# A nanobody against a helical face of 5-formyltetrahydrofolate cyclo-ligase

A protein surface that mixes greasy and charged side chains poses a double problem. A binder has to shield the nonpolar parts from water while leaving each nearby charge with either solvent or a partner. Here that surface belonged to 5-formyltetrahydrofolate cyclo-ligase from Methanomicrobiales, and the binder was a 120-residue nanobody.

Target sequence: MHMLREEKNKLRDIMRERRNSLTPEEKRIKSEQICKNTFAIIKPGETVMGFVSKEAEVNTRPFLEMLLAAGNPLVVPIIVKEDHSLRLSYLKDLNHLVPSTFNVPEPIGHEIPVPDGAVDVVILPMLAFDKYGSRLGYGSGYYDRFLDKNPGIKTVAMAFACQEAEKVPTEEFDVPVDYVITENGIAFQKK

Starting nanobody: EVQLAESGGGLVEPGGSLRLSCAASGRVVIIADFGWGRQAPGKQRELVATISFFGRTDYVDSVKGRFTISRDNAKNTVYLQMNSLKPEDTAVYYCNAGVSALYDIYKESWGQGTQVTVSS

All structures and binding outcomes were computed, with none measured. Residues are numbered sequentially along each chain, without an antibody numbering scheme. Each design was built on the best so far, the current lead, and compared with it.

## CDR1 around target Phe39 and Lys36

With I30Y and A101I swapped in, the nanobody ended up a weaker predicted binder. Its Ile30 had rested against target Phe39, Met66, Ala69 and Ala70, while Ala101 in CDR3 grazed Gln33, Lys36, Asn37 and Ala40. The variant had no reliable pose, and either larger side chain could have been responsible.

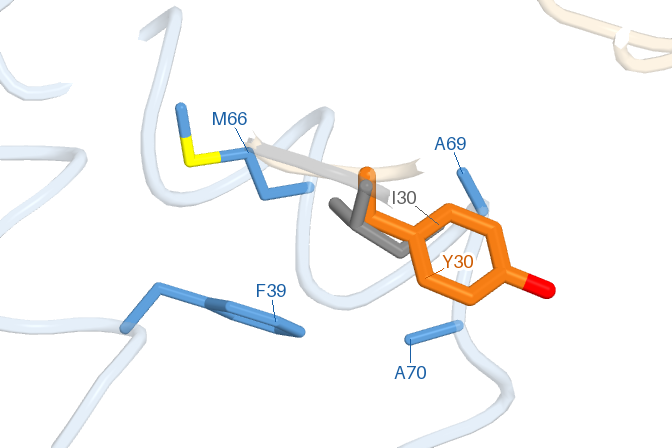
I30Y beside target Phe39, Met66, Ala69 and Ala70, with the old side chain gray, the new one orange and target residues blue. Each close-up shows one of several predicted models, with close polar atoms joined by dashes; some don't hold up in repeat predictions, and the text doesn't count them.

The R27H and I31V design fell far short of the current lead in predicted binding. Binder Arg27 had lain against target Phe39 and Pro44, hydrogen bonding to Asn72 and the Ile42 backbone, and binder Ile31 had contacted Lys36, Phe39 and Met66. The pose became uncertain, perhaps because both replacements had less reach.

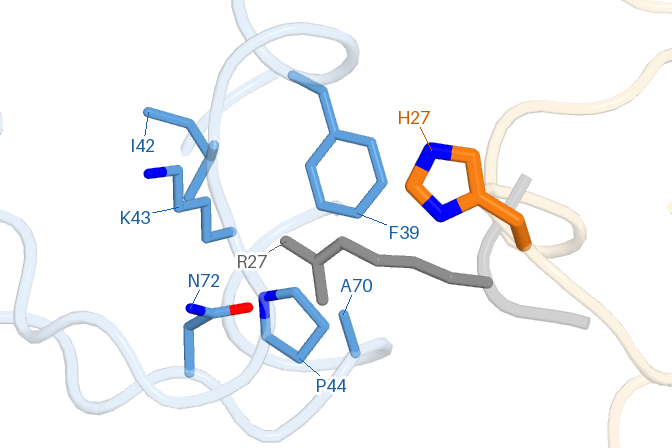
R27H, laid onto the earlier pose, near target Phe39, Ile42, Pro44 and Asn72.

Together, D33Y and D104N were predicted to reduce affinity sharply. Tyrosine could not replace the salt bridge from binder Asp33 to target Lys36, whereas binder Asp104 had no steady contact to lose. No dependable complex emerged to separate their effects.

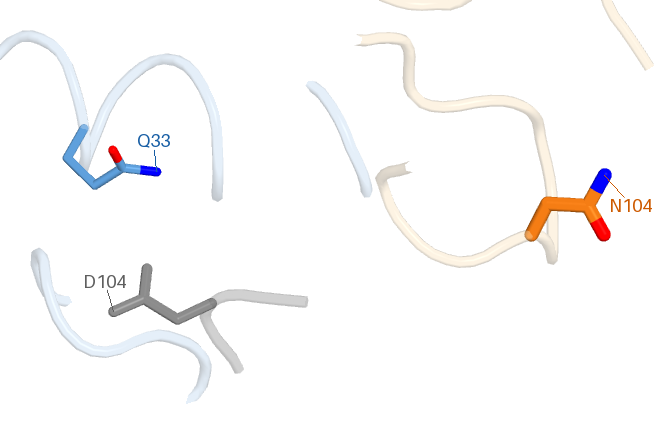
D104N, laid onto the earlier pose, near target Gln33.

## The flanks of the interface

Introducing R56W and Y103F gave a much weaker predicted binder, with an unsettled pose. Arg56 in CDR2 had formed a salt bridge with target Glu32, despite lying near positively charged Arg28, and binder Tyr103 had leaned on target Ile186. The changes removed that bridging charge and the tyrosine hydroxyl.

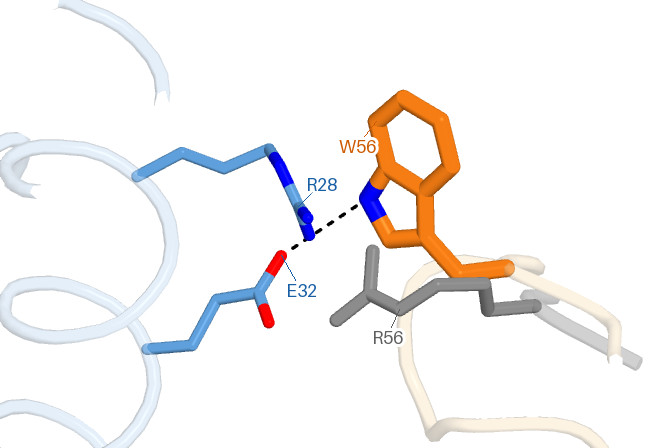
R56W beside target Arg28 and Glu32.

The I30L and D104L design underperformed the current lead in modelled binding. Leucine kept position 30 nonpolar but moved its branch point beside target Phe39 and Met66, while position 104 lost its charge. Without a trustworthy pose, the cause stayed open.

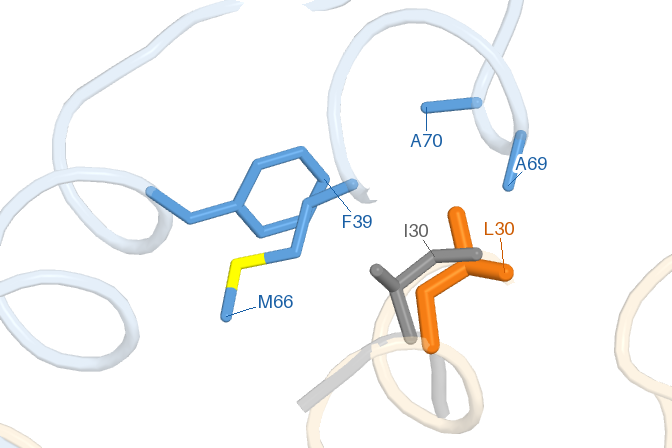
I30L with target Phe39, Met66, Ala69 and Ala70.

The pairing of I30Y and Y103G enhanced predicted affinity and became the current lead. Binder Tyr30 covered target Phe39, Ala69 and Ala70, a plausible seat for an aromatic ring, but no longer met Met66. Binder Gly103 gave up Ile186 and only brushed Asn184 and Gly185. Since I30Y had fared worse alongside A101I, the accompanying change evidently mattered; glycine may have relieved strain in CDR3.

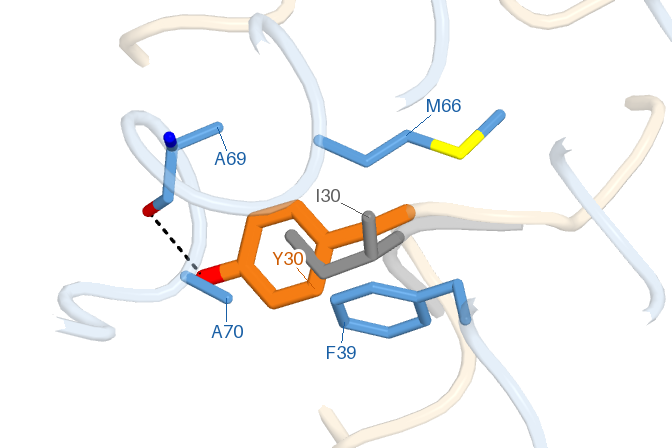
I30Y against target Phe39, Met66, Ala69 and Ala70.

Swapping in D33T and F53P produced a stronger predicted binder, and both were carried forward. Binder Thr33 lost the salt bridge to target Lys36. Binder Phe53 had contacted Met66, but Pro53 lay against Lys36 instead, and neighbouring Phe54 joined it there. Nonpolar contact with the lysine's hydrocarbon stem may have outweighed the lost charge pair.

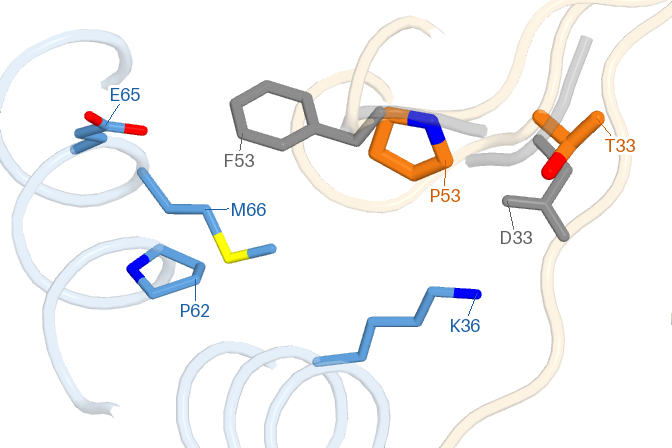
F53P and D33T near target Lys36, Pro62, Glu65 and Met66.

## CDR3 and the charged contacts

Predicted binding of the A101Q and L102F design lagged far behind the current lead. Binder Leu102 had nestled among target Asn37, Ala40, Ile41 and Ile186, with a backbone hydrogen bond to Asn37, and Ala101 had lightly touched the same helix. Enlarging both may have crowded the loop, although the pose was too uncertain to show this.

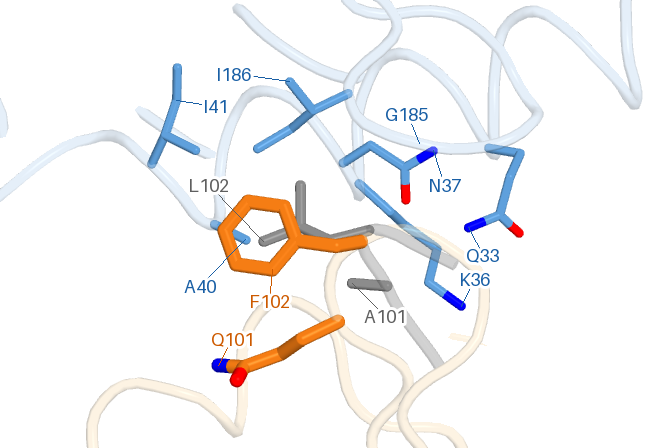
L102F and A101Q near target Gln33, Asn37, Ala40, Ile41 and Ile186.

The combination of T33D and D104E raised predicted affinity and became the current lead. The restored binder Asp33 only skimmed target Lys36, where threonine had made no steady contact, and position 104 still had no lasting partner. A loose attraction to the lysine was possible, but the contacts did not explain the gain.

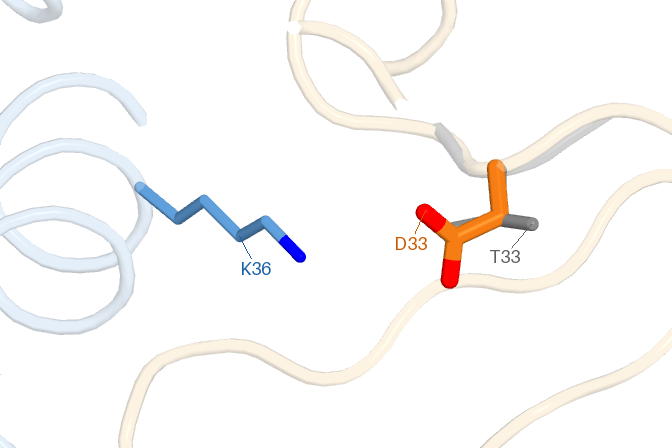
T33D beside target Lys36.

With R56D and L102M, the nanobody became a far weaker predicted binder. Reversing the charge at position 56 created a salt bridge to target Arg28 but put like charges together at Glu32. Binder Met102 kept leucine's nonpolar partners yet lost the backbone hydrogen bond to Asn37. The new salt bridge apparently did not cover these costs.

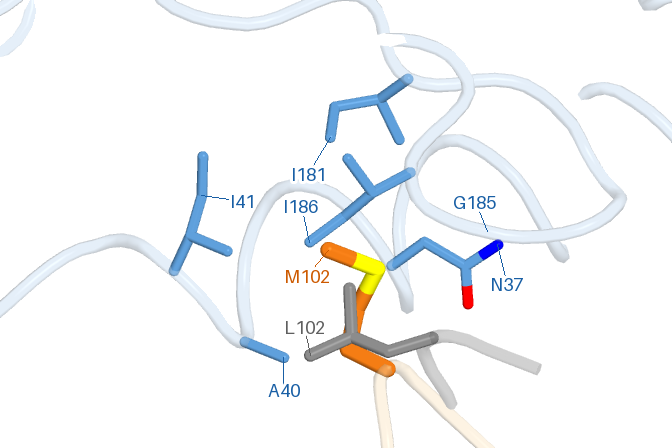
L102M among target Asn37, Ala40, Ile41 and Ile186.

The D33H and L102F design bound far less well than the current lead in prediction. It removed the binder's negative charge near target Lys36 and again put a ring in Leu102's place beside Ile41 and Ile186. As in the earlier phenylalanine design, no convincing pose was found.

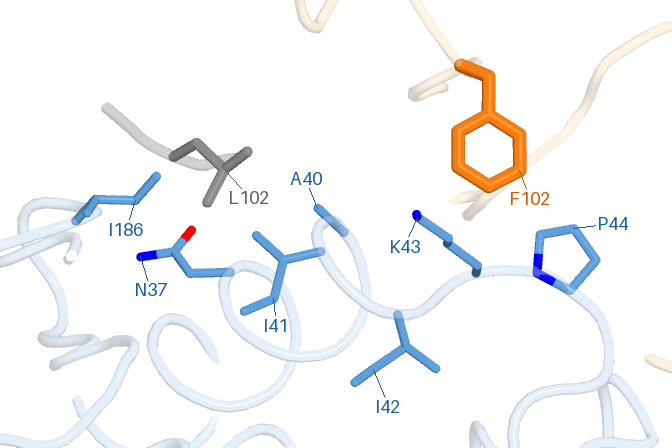
L102F, laid onto the earlier pose, near target Asn37, Ala40, Ile41 and Ile186.

Taken together, R56S and S100V lowered predicted affinity. Binder Ser56 lost the Glu32 salt bridge and hardly reached target Arg28, and Pro53 came away from Lys36. Binder Val100 retained serine's backbone hydrogen bond to Gln33, so the losses in CDR2 seemed the likelier cause.

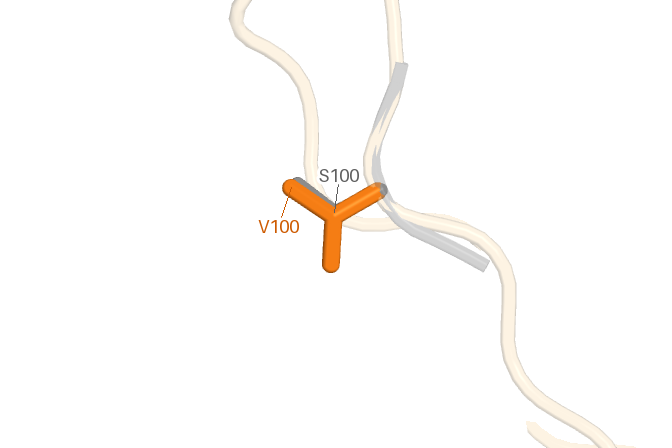
S100V, with no target residue close enough to be drawn.

Substituting A101Y and L102P left a much weaker predicted binder, with no credible placement. Tyrosine added bulk where alanine had grazed the target helix from Gln33 to Ala40. Proline lacked leucine's reach toward Ile41 and Ile186, and it constrained a backbone that had hydrogen bonded to Asn37.

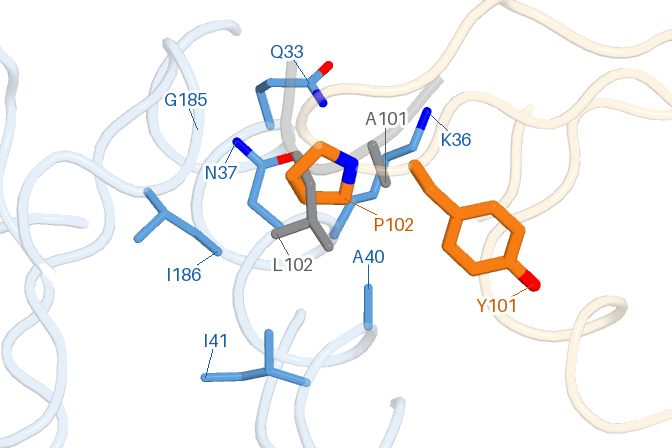
L102P and A101Y near target Gln33, Lys36, Asn37, Ala40 and Ile186.

## The Gly185 loop and the Pro62 patch of the target

The P53Q and G103Q design trailed the current lead badly in predicted binding. Binder Pro53 had rested on target Lys36, and Gly103 had skirted Asn37, Asn184 and Gly185. Glutamine would alter backbone preferences at both sites, but the doubtful pose prevented a closer reading.

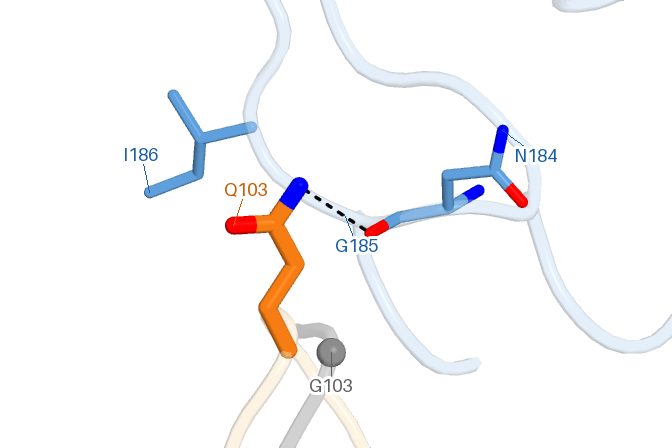
G103Q beside target Asn184, Gly185 and Ile186.

Jointly, D33T and G103L caused a large drop in predicted affinity. Binder Leu103 pressed against target Gly185, while Thr33 lost the slight contact with Lys36 and Pro53 also parted from that lysine. Threonine had appeared in an earlier lead, which cast more suspicion on filling the space beside the target loop.

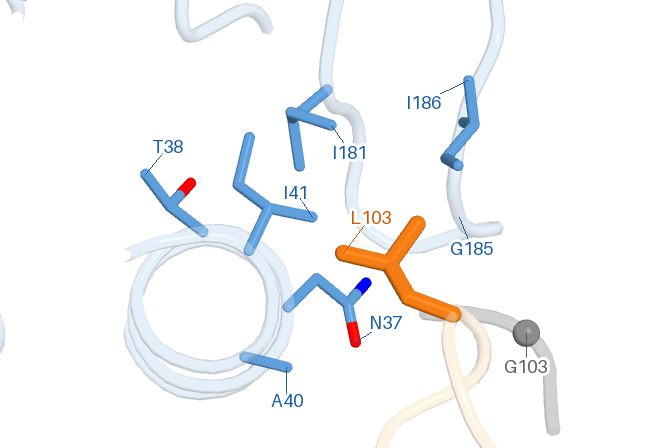
G103L, with the old binder laid onto the new pose, near target Asn37, Gly185 and Ile186.

Swapping in I31L and F54L weakened predicted binding, and the nanobody shifted on the target. Its Leu31 left Phe39, kept Lys36 and Met66, and gained Glu32, Pro62 and a backbone hydrogen bond to Lys36. Its Leu54 met only Ile29, whereas phenylalanine had spanned Glu32, Lys36, Pro62 and Met66. Binder Arg27 abandoned Phe39, Ile42 and Pro44 for Glu65, Leu68 and Ala69. The new contacts seemingly did not repay the old.

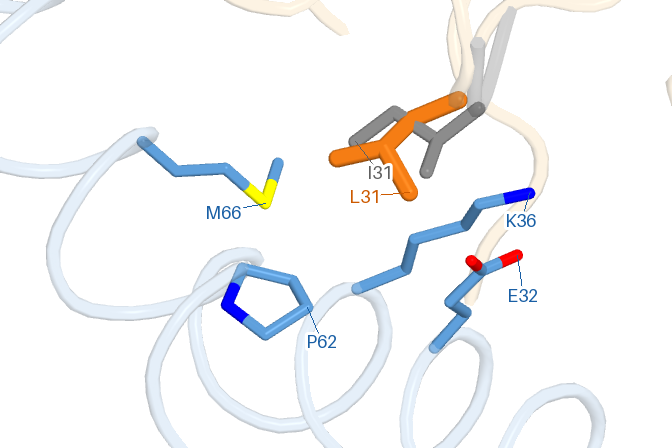
I31L, with the old binder laid onto the new pose, near target Glu32, Lys36, Pro62 and Met66.

Modelled binding of the F54K and L102I design was far below that of the current lead. Lysine put a positive charge where a ring had lain against target Lys36 and Met66, and isoleucine moved the branch of the side chain facing Ile41 and Ile186. The complex could not be placed with confidence.

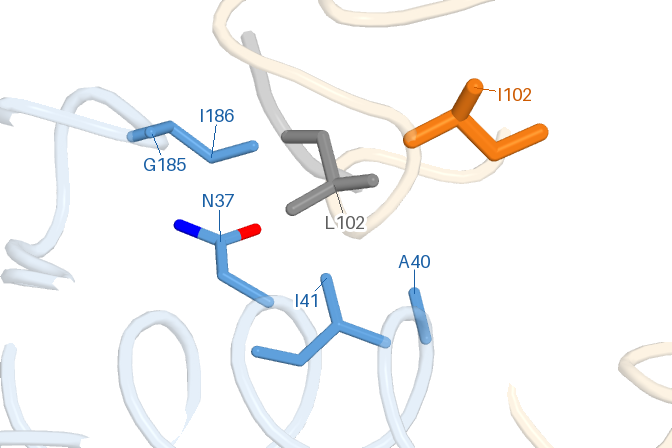
L102I near target Asn37, Ala40, Ile41 and Ile186.

F54L with S100I was predicted to cut affinity heavily. Binder Leu54 kept only Pro62 among phenylalanine's target partners, while Ile100 preserved the backbone hydrogen bond to Gln33. Losing the broad ring was a plausible cause, though isoleucine could have contributed.

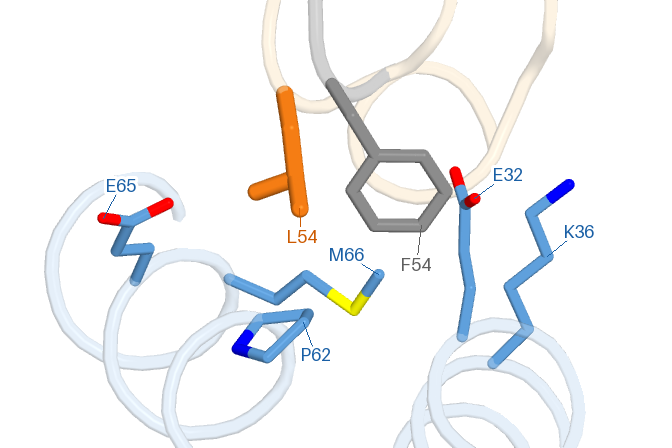
F54L near target Glu32, Lys36, Pro62 and Met66.

## What this target wants from a binder

The best design carried I30Y, F53P, Y103G and D104E, with Asp33 restored. It had a confidently modelled interface and far better predicted binding than the starting nanobody.

Final nanobody: EVQLAESGGGLVEPGGSLRLSCAASGRVVYIADFGWGRQAPGKQRELVATISPFGRTDYVDSVKGRFTISRDNAKNTVYLQMNSLKPEDTAVYYCNAGVSALGEIYKESWGQGTQVTVSS

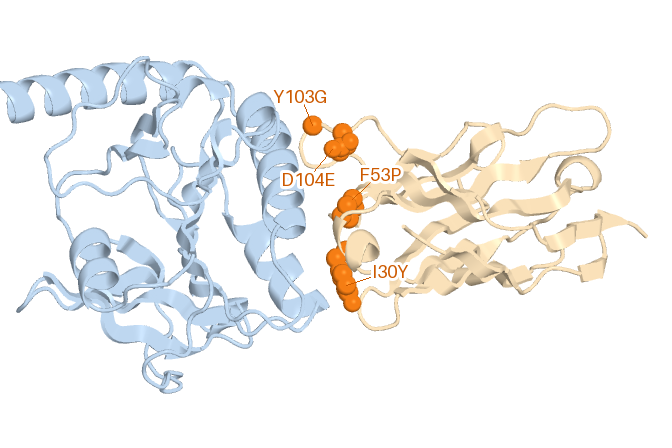
The whole final complex, with the target pale blue, the binder pale orange and side chains that differ from the start as orange spheres.

Because changes came in pairs, preferences at single positions remained inferences. In CDR1, the predictions favored Arg27 for its long reach to the target's Ile42 backbone and Asn72, with Tyr30 and Ile31 providing nonpolar cover around Phe39. In CDR2, they favored compact Pro53 against target Lys36, aromatic Phe54 across Lys36, Pro62 and Met66, and a positive charge at 56 for Glu32.

In CDR3, they favored Leu102 among target Ala40, Ile41 and Ile186, flanked by small Ala101 and Gly103, with backbone hydrogen bonds from positions 100 and 102 to Gln33 and Asn37. Acidic residues at binder positions 33 and 104 were retained without a firm contact to explain them.

The predictions argued against enlarging the binder's Ala101 or Gly103, replacing Phe54, removing the charge of Arg56, or exchanging Leu102, even for a similar hydrophobic residue.